Interviewer: How does a small protein grip a site made of scattered hydrophobic side chains and an exposed strand edge?

Designer: It has to cover the greasy groups while giving backbone polar groups partners in place of water. Here the target is a predicted thiol-disulfide isomerase/thioredoxin from Pseudomonadota, and the binder is a 70-residue minibinder. All structures and binding effects come from computation, not measurement.

Interviewer: The target sequence is: MKKLIILVAMLNVSSINISAEEELLFNLKNNKILPANEAFKLETSLMQDTLKIKWIIEDEYYLYLNSIKVMANKEPIKHKILDSKVLDHEDIFFGKTKILKDKLVISIKNSPFKSLEVSYQGCSEQGFCYPIQKVTII

The starting binder, our first parent sequence, is: DEEIVEKFAVDENGGVTIEIYVVGGFIMATIKSDKIDVILPMPKDPKDEESRKKFIELAKEIAEQIAAQQ

The predicted pose of the binder on its target:
């Protein structure tokens, strides 16, 4: 009986190595780039004793935890984190850092502020970032 | 001065602007429009000329995508 040896020439299609830049182009052409106020939607709930500030963070977007700042009457004030989803992250901007996915809820003591502003900074997982966002609450 | 600023006009539709910066050995692009401002960092070796060319082309493609959305 003749043994038929089929030499399957494995044509290793040398996959063109898709660099991070080329992957980003593909993703961006298939996906809409959101304005920052759509990627990071801000909601406030004012009560007599407590102001709550919520970020709704779109899928594939994130905020830097250490970027969250509250300015009352143009002075930094402390806030309390009520709810968050925190992950470890590393990038060229901040090295090892913590990010927020999906949501952040903070509280501050309610008082008669003359002005109230929040600051935050975030990125897309697709590889671009936004400038620091500053939003006037009061 | 180690800072290099290159400014490109990308397609006049939508008024999207690219600026390229070199700061502290990093290359970054800012891409600005009326509604969308983004920062694109160069993820790899900033001294490699071919990587810089690809990065500039990426910044242009992002600007074109933003312009098409507006």
């Amino acid at each position: 009986m003749k043994k038929l040896i089929i030499l399957v020439a494995m044509l290793n299609v040398s996959s063109i190595n898709i660099s991070a830049e080329e992957e980003l182009l593909f993703n961006l052409k298939n996906n809409k780039i959101l304005p920052a106020n759509e990627a990071f939607k801000l909601e406030t709930s004012l009560m007599q004793d407590t102001l709550k500030i919520k970020w709704i963070i779109e899928d594939e977007y994130y905020l830097y935890l250490n970027s969250i700042k509250v300015m009352a009457n143009k002075e930094p004030i402390k806030h309390k984190i009520l709810d968050s989803k925190v992950l470890d992250h590393e990038d060229i901007f901040f090295g090892k850092t913590k990010i927020l996915k999906d949501k952040l809820v903070i509280s501050i003591k309610n008082s008669p502020f003359k002005s109230l502003e929040v600051s935050y900074q975030g990125c897309s997982e697709q590889g671009f970032c936004y400038p620091i966002q500053k939003v006037t609450i009061i | 001065d180690e800072e290099i600023v290159e400014k490109f006009a990308v397609d006049e539709n939508g008024g999207v602007t690219i600026e390229i910066y070199v700061v502290g050995g990093f290359i970054m692009a800012t891409i600005k429009s009326d509604k969308i401002d983004v920062i694109l960092p160069m993820p790899k070796d900033p001294k490699d000329e071919e990587s810089r060319k690809k990065f500039i082309e990426l910044a242009k493609e992002i600007a074109e995508q933003i312009a098409a959305q507006q």

What do I39V, E61Q and I66V do to it?

Designer: The binder's strand residue I39 pairs with the target's C129 backbone and touches its P131. On the binder helix, E61 meets target L25, and I66 meets target I33. Predicted affinity falls. The backbone pairing survives, but the shorter valines lose P131 and nearly lose I33, which may explain the cost.

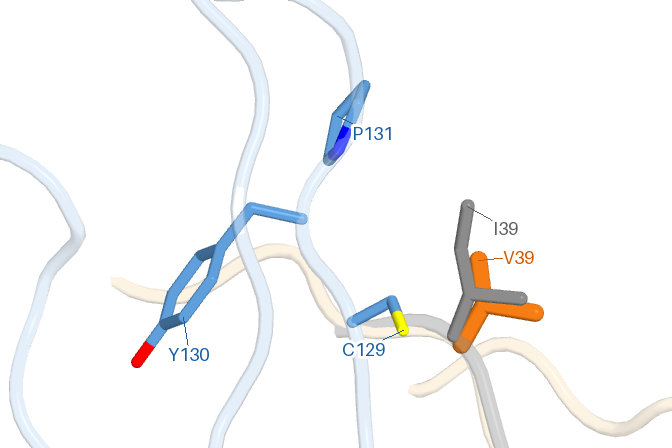
I39V beside target C129, Y130 and P131, with the old side chain gray, the new one orange and target residues blue. Only one of the repeated predictions is pictured each time, with dashes for its possible hydrogen bonds; the text follows the consensus of the predictions, so the two can differ.

Interviewer: And P41T with Q65N?

Designer: Strand residue P41 rests on target I92 and F93, and helical Q65 on target I33. The pair is predicted to be neutral, so the parent sequence stays. T41 has no lasting contact, while N65 keeps I33 and hydrogen-bonds to the target's L28 backbone, perhaps compensating.

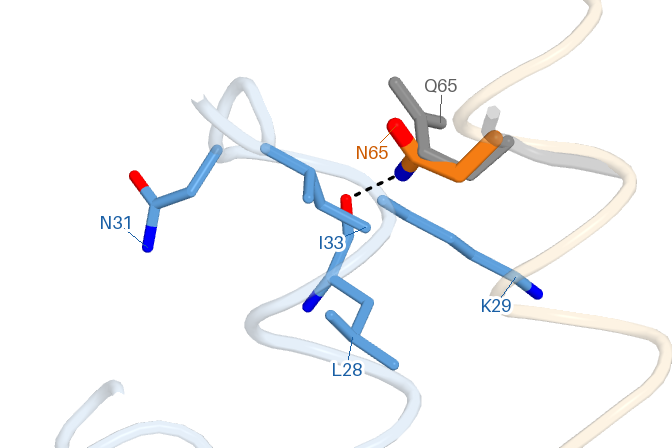
Q65N near target L28, K29, N31 and I33.

Interviewer: What about I39W and P43T?

Designer: I39 contacts target C129 and P131, while loop residue P43 has no regular partner. Predicted affinity holds level. W39 keeps the backbone pairing, trades P131 for packing against target F93, C129 and Y130, and hydrogen-bonds to Y130's backbone. There seems to be room for a large hydrophobe.

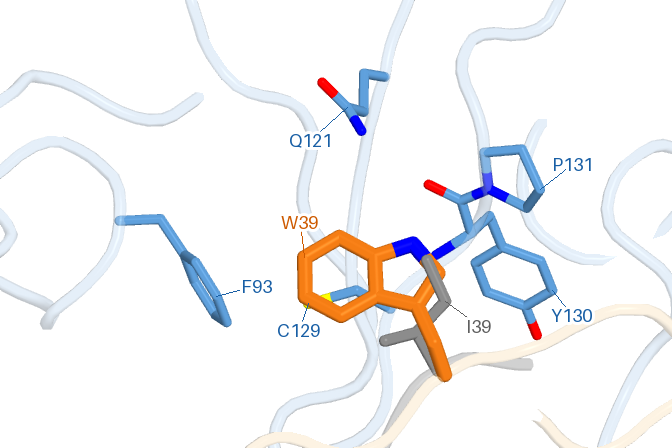
I39W among target F93, C129, Y130 and P131.

Interviewer: Suppose the substitutions are I39E and Q65D?

Designer: The old side chains cover target P131 and I33, respectively. Predicted affinity falls steeply. Both contacts disappear, although the backbone pairing remains. Carboxylates are costly to strip of water and probably suit these nonpolar spots poorly.

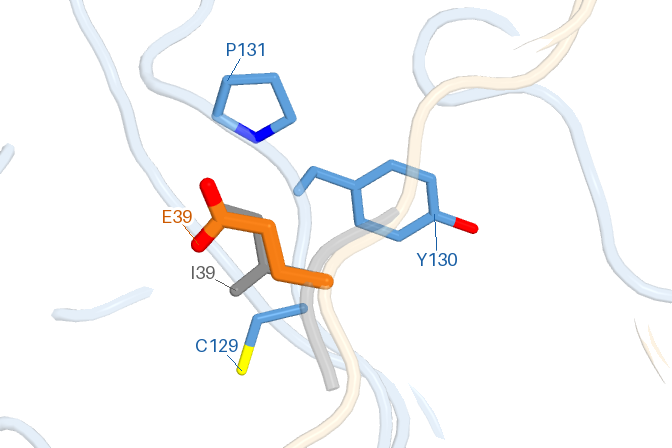
I39E beside target C129, Y130 and P131.

Interviewer: How do F26N and D37S fare?

Designer: From the binder's strands, F26 grazes target I92 and D37 lies against target P131. This trial is predicted to be neutral. N26 settles against I92 and S37 retains P131, suggesting that neither original side chain is essential.

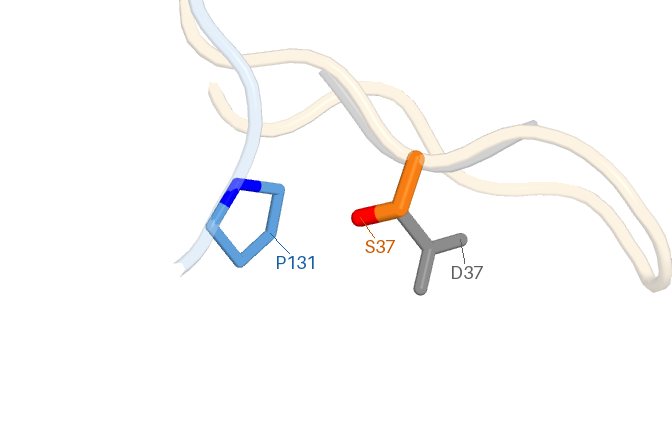
D37S next to target P131.

Interviewer: What happens with L40Y, I66V and Q69W?

Designer: Strand residue L40 skims target L24, G127 and F128, and I66 meets target I33. Helical Q69 lies against target K32 and I33, hydrogen-bonding to the latter's backbone. The combination is predicted to be strongly deleterious. Both aromatics add packing, but V66 hardly reaches I33 and W69 lacks the hydrogen bond. Those losses may outweigh the gains.

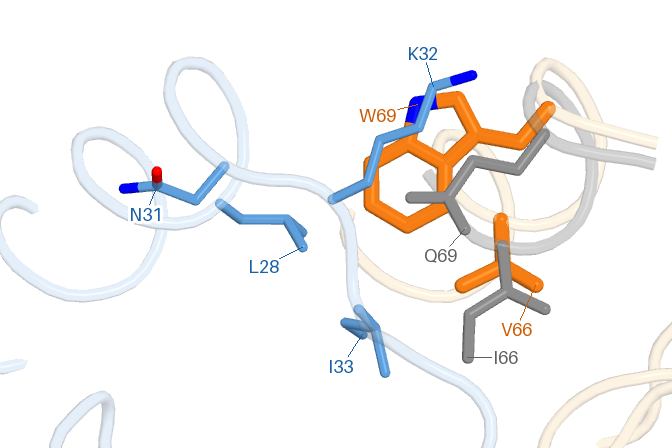
Q69W and I66V near target L28, N31, K32 and I33.

Interviewer: And L58Y with Q69M?

Designer: Helical L58 nestles against target E21, L24 and L25, while Q69 holds target K32 and I33. Predicted affinity falls sharply. The binder shifts, Y58 merely brushes target Q126, and M69 touches I33 without the hydrogen bond. Either substitution could unsettle the helix's placement.

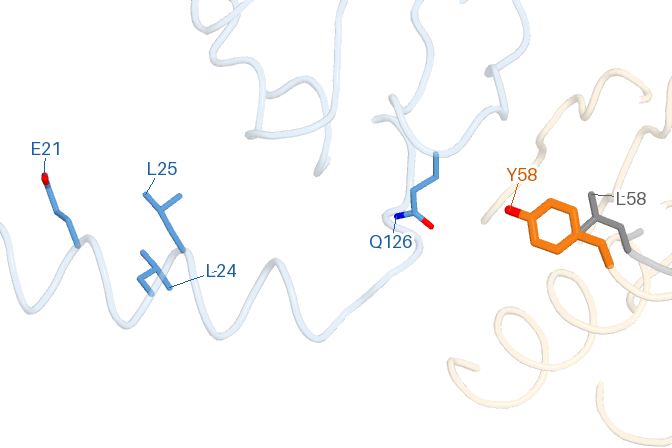
L58Y with target E21, L24, L25 and Q126.

Interviewer: What of F26E and Q69F?

Designer: F26 lightly touches target I92, and Q69 bonds to the target's I33 backbone. There is a large fall in predicted affinity. The binder moves, and E26 finds no stable partner. F69 still covers target K32 and I33, so packing there may not replace the hydrogen bond, though the new charge could also contribute.

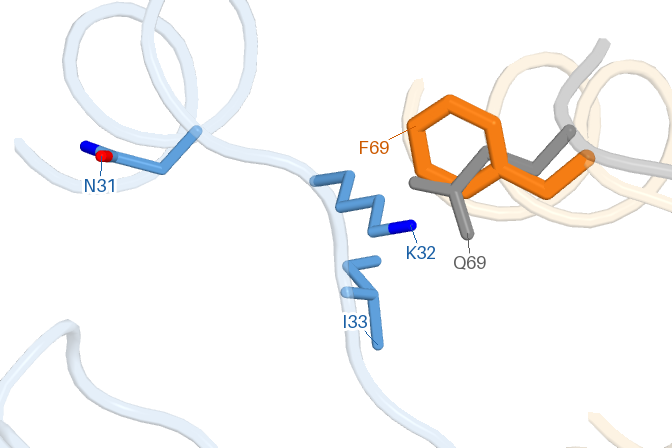
Q69F beside target N31, K32 and I33.

Interviewer: How about V38S and L58I?

Designer: Strand residue V38 sits on target F128 and Y130, and L58 on target E21, L24 and L25. These substitutions are predicted to be severely deleterious. No reliable bound arrangement emerges, so contacts cannot explain it. Serine plausibly offers the aromatic rings too little nonpolar surface.

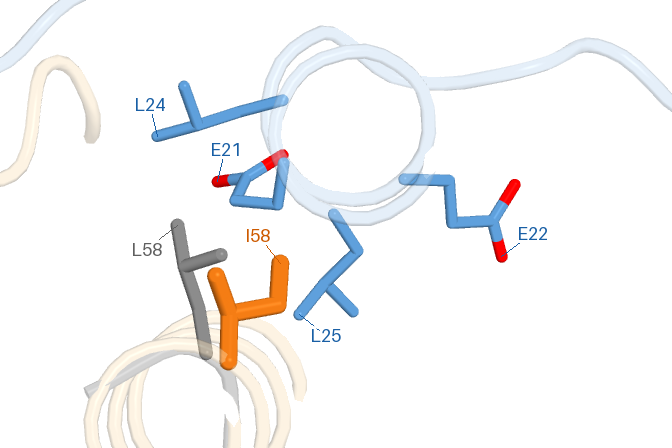
L58I, overlaid on the earlier design's pose, near target E21, E22, L24 and L25.

Interviewer: What do V5L, D37E and K60L do?

Designer: D37 touches target P131, while V5 on a strand and K60 on the helix make no persistent target contact. Predicted affinity rises, and this becomes the parent sequence. E37 keeps P131, and neither leucine engages the target. Elsewhere, binder F26 gains packing with target I92, and binder I62 with target I33. The effect may be indirect, and no single substitution can be credited.

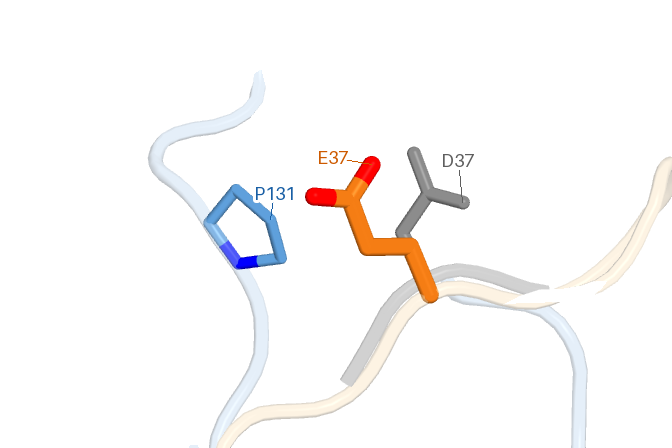
D37E next to target P131.

Interviewer: On that parent sequence, what about V38F and Q69D?

Designer: V38 contacts target F128 and Y130, and Q69 target K32 and I33. Predicted affinity falls. F38 additionally reaches I33, but the binder shifts, D69 disengages, and binder I62, Q65 and I66 all lose I33. The ring may be displacing the helix.

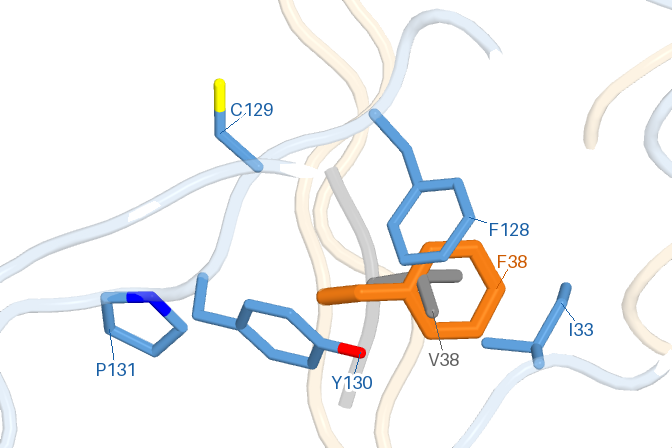
V38F, with the old binder overlaid on the new pose, near target I33, F128 and Y130.

Interviewer: And P41Y, I62M and Q69I?

Designer: P41 meets target I92 and F93, helical I62 meets target I33 and F128, and Q69 bonds to I33's backbone. Together they are predicted to be strongly deleterious. Y41 adds target G127 and M62 adds target L28, but I69 cannot make the hydrogen bond. Binder I36 also loses I33, and I39 loses target P131. Those losses probably dominate.

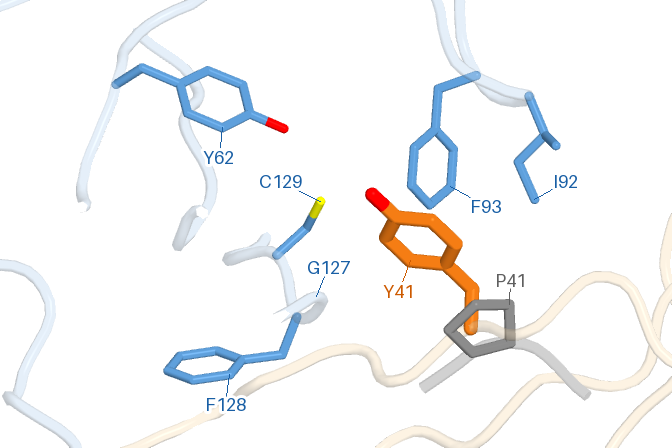
P41Y, with the old binder overlaid on the new pose, near target I92, F93 and G127.

Interviewer: What follows from V38I and P41K?

Designer: V38 lies on target F128 and Y130, and P41 on target I92 and F93. The pair is predicted to be beneficial and joins the parent sequence. Both keep their partners, and K41 adds a hydrogen bond to I92's backbone. Binder P43 gains I92, although F26, M28 and I62 lose contacts. Isoleucine may fill its space better while lysine combines packing with a polar bond, but their effects are not separated.

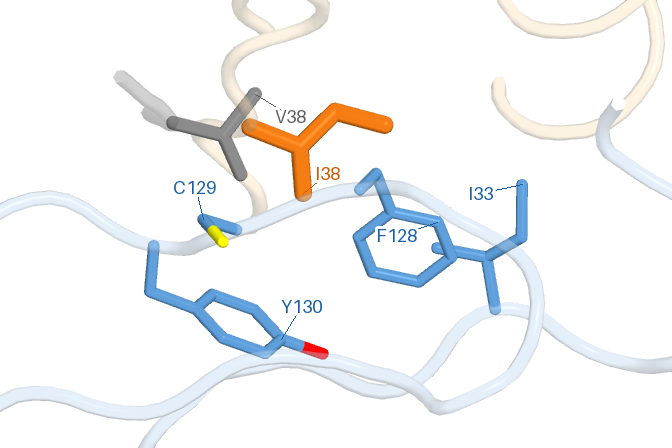
V38I among target I33, F128, C129 and Y130.

Interviewer: How do I38F, K44R and Q65L compare?

Designer: I38 covers target F128 and Y130, and loop residue K44 grazes target E21. Q65 touches target I33 and now bonds to the target's N31 backbone. Predicted affinity falls a long way, despite a salt bridge from R44 to E21. F38 again reaches I33, while L65 loses it and the hydrogen bond, moving to target L28 and K29. Crowding and the missing bond are both plausible causes.

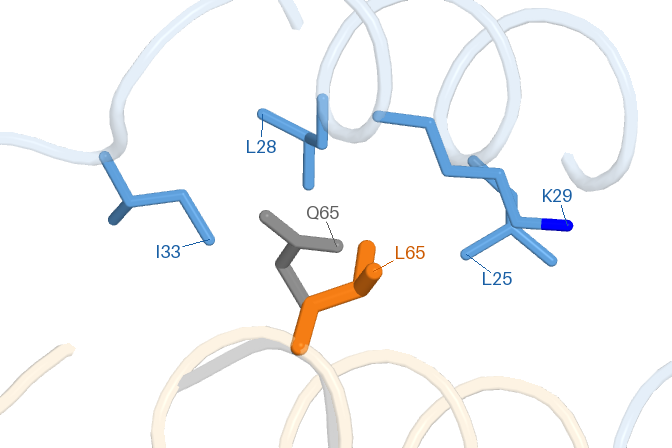
Q65L, with the old binder overlaid on the new pose, near target L25, L28, K29 and I33.

Interviewer: What about I36F, L40I and K41I?

Designer: Loop residue I36 contacts target I33, L34 and P35, L40 contacts target F128, and K41 holds target I92 and F93. This trial is predicted to be deleterious. Those packing partners remain, but I41 lacks lysine's hydrogen bond, the binder shifts, and Q69 loses its packing against I33. Similar hydrophobic contacts apparently do not guarantee the same fit.

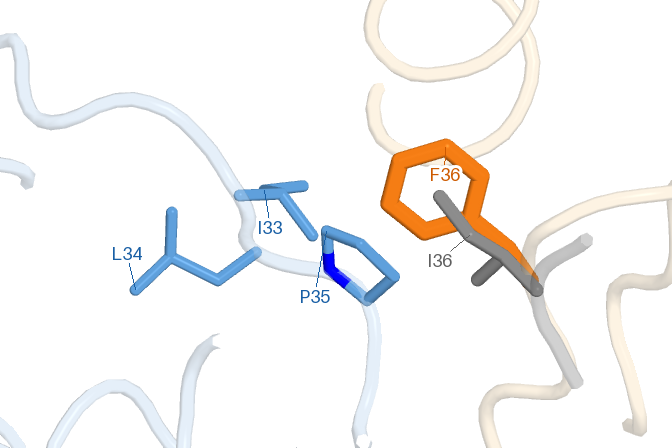
I36F, with the old binder overlaid on the new pose, beside target I33, L34 and P35.

Interviewer: And I38M with I62M?

Designer: I38 rests on target F128 and Y130, and I62 now on target L28. Predicted affinity falls. M62 keeps L28, while M38 exchanges Y130 for target I33. A compact, branched side chain probably fits the aromatic pair better.

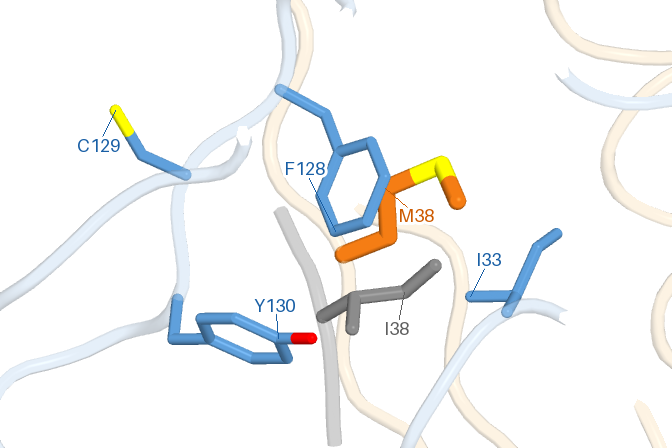
I38M among target I33, F128, C129 and Y130.

Interviewer: Which design comes out best overall?

Designer: The one carrying V5L, D37E, V38I, P41K and K60L. Its predicted affinity exceeds the starting binder's, and its interface is modelled with confidence.

Its sequence is: DEEILEKFAVDENGGVTIEIYVVGGFIMATIKSDKIEIILKMPKDPKDEESRKKFIELALEIAEQIAAQQ

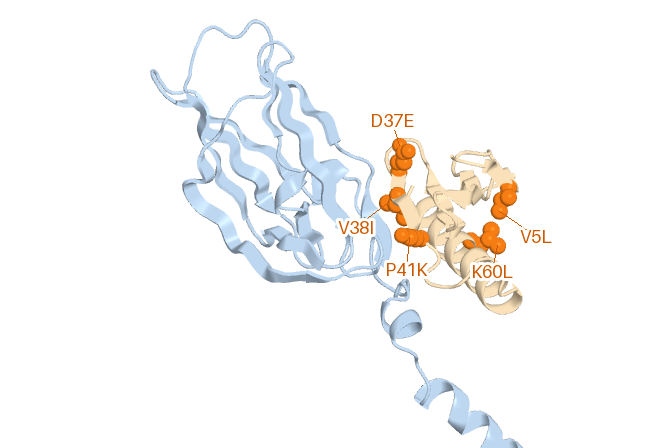
The final complex, with the target pale blue, the binder pale orange and side chains that differ from the start as orange spheres.

Interviewer: So what does this target want from a binder?

Designer: The predictions favor a strand that pairs with target C129 through a sizeable hydrophobe at binder position 39. Around it, they favor isoleucine at 38 against target F128 and Y130, L40 against F128, and lysine at 41 against target I92 and F93. Binder I36, I62 and I66 supply hydrophobic cover around target L28 and I33, while amide side chains at 65 and 69 hydrogen-bond to that loop's backbone.

They disfavor serine, methionine or phenylalanine at 38, acids at 39 and 65, and replacing Q69 or L58. Because the substitutions come in groups, each of these preferences remains an inference.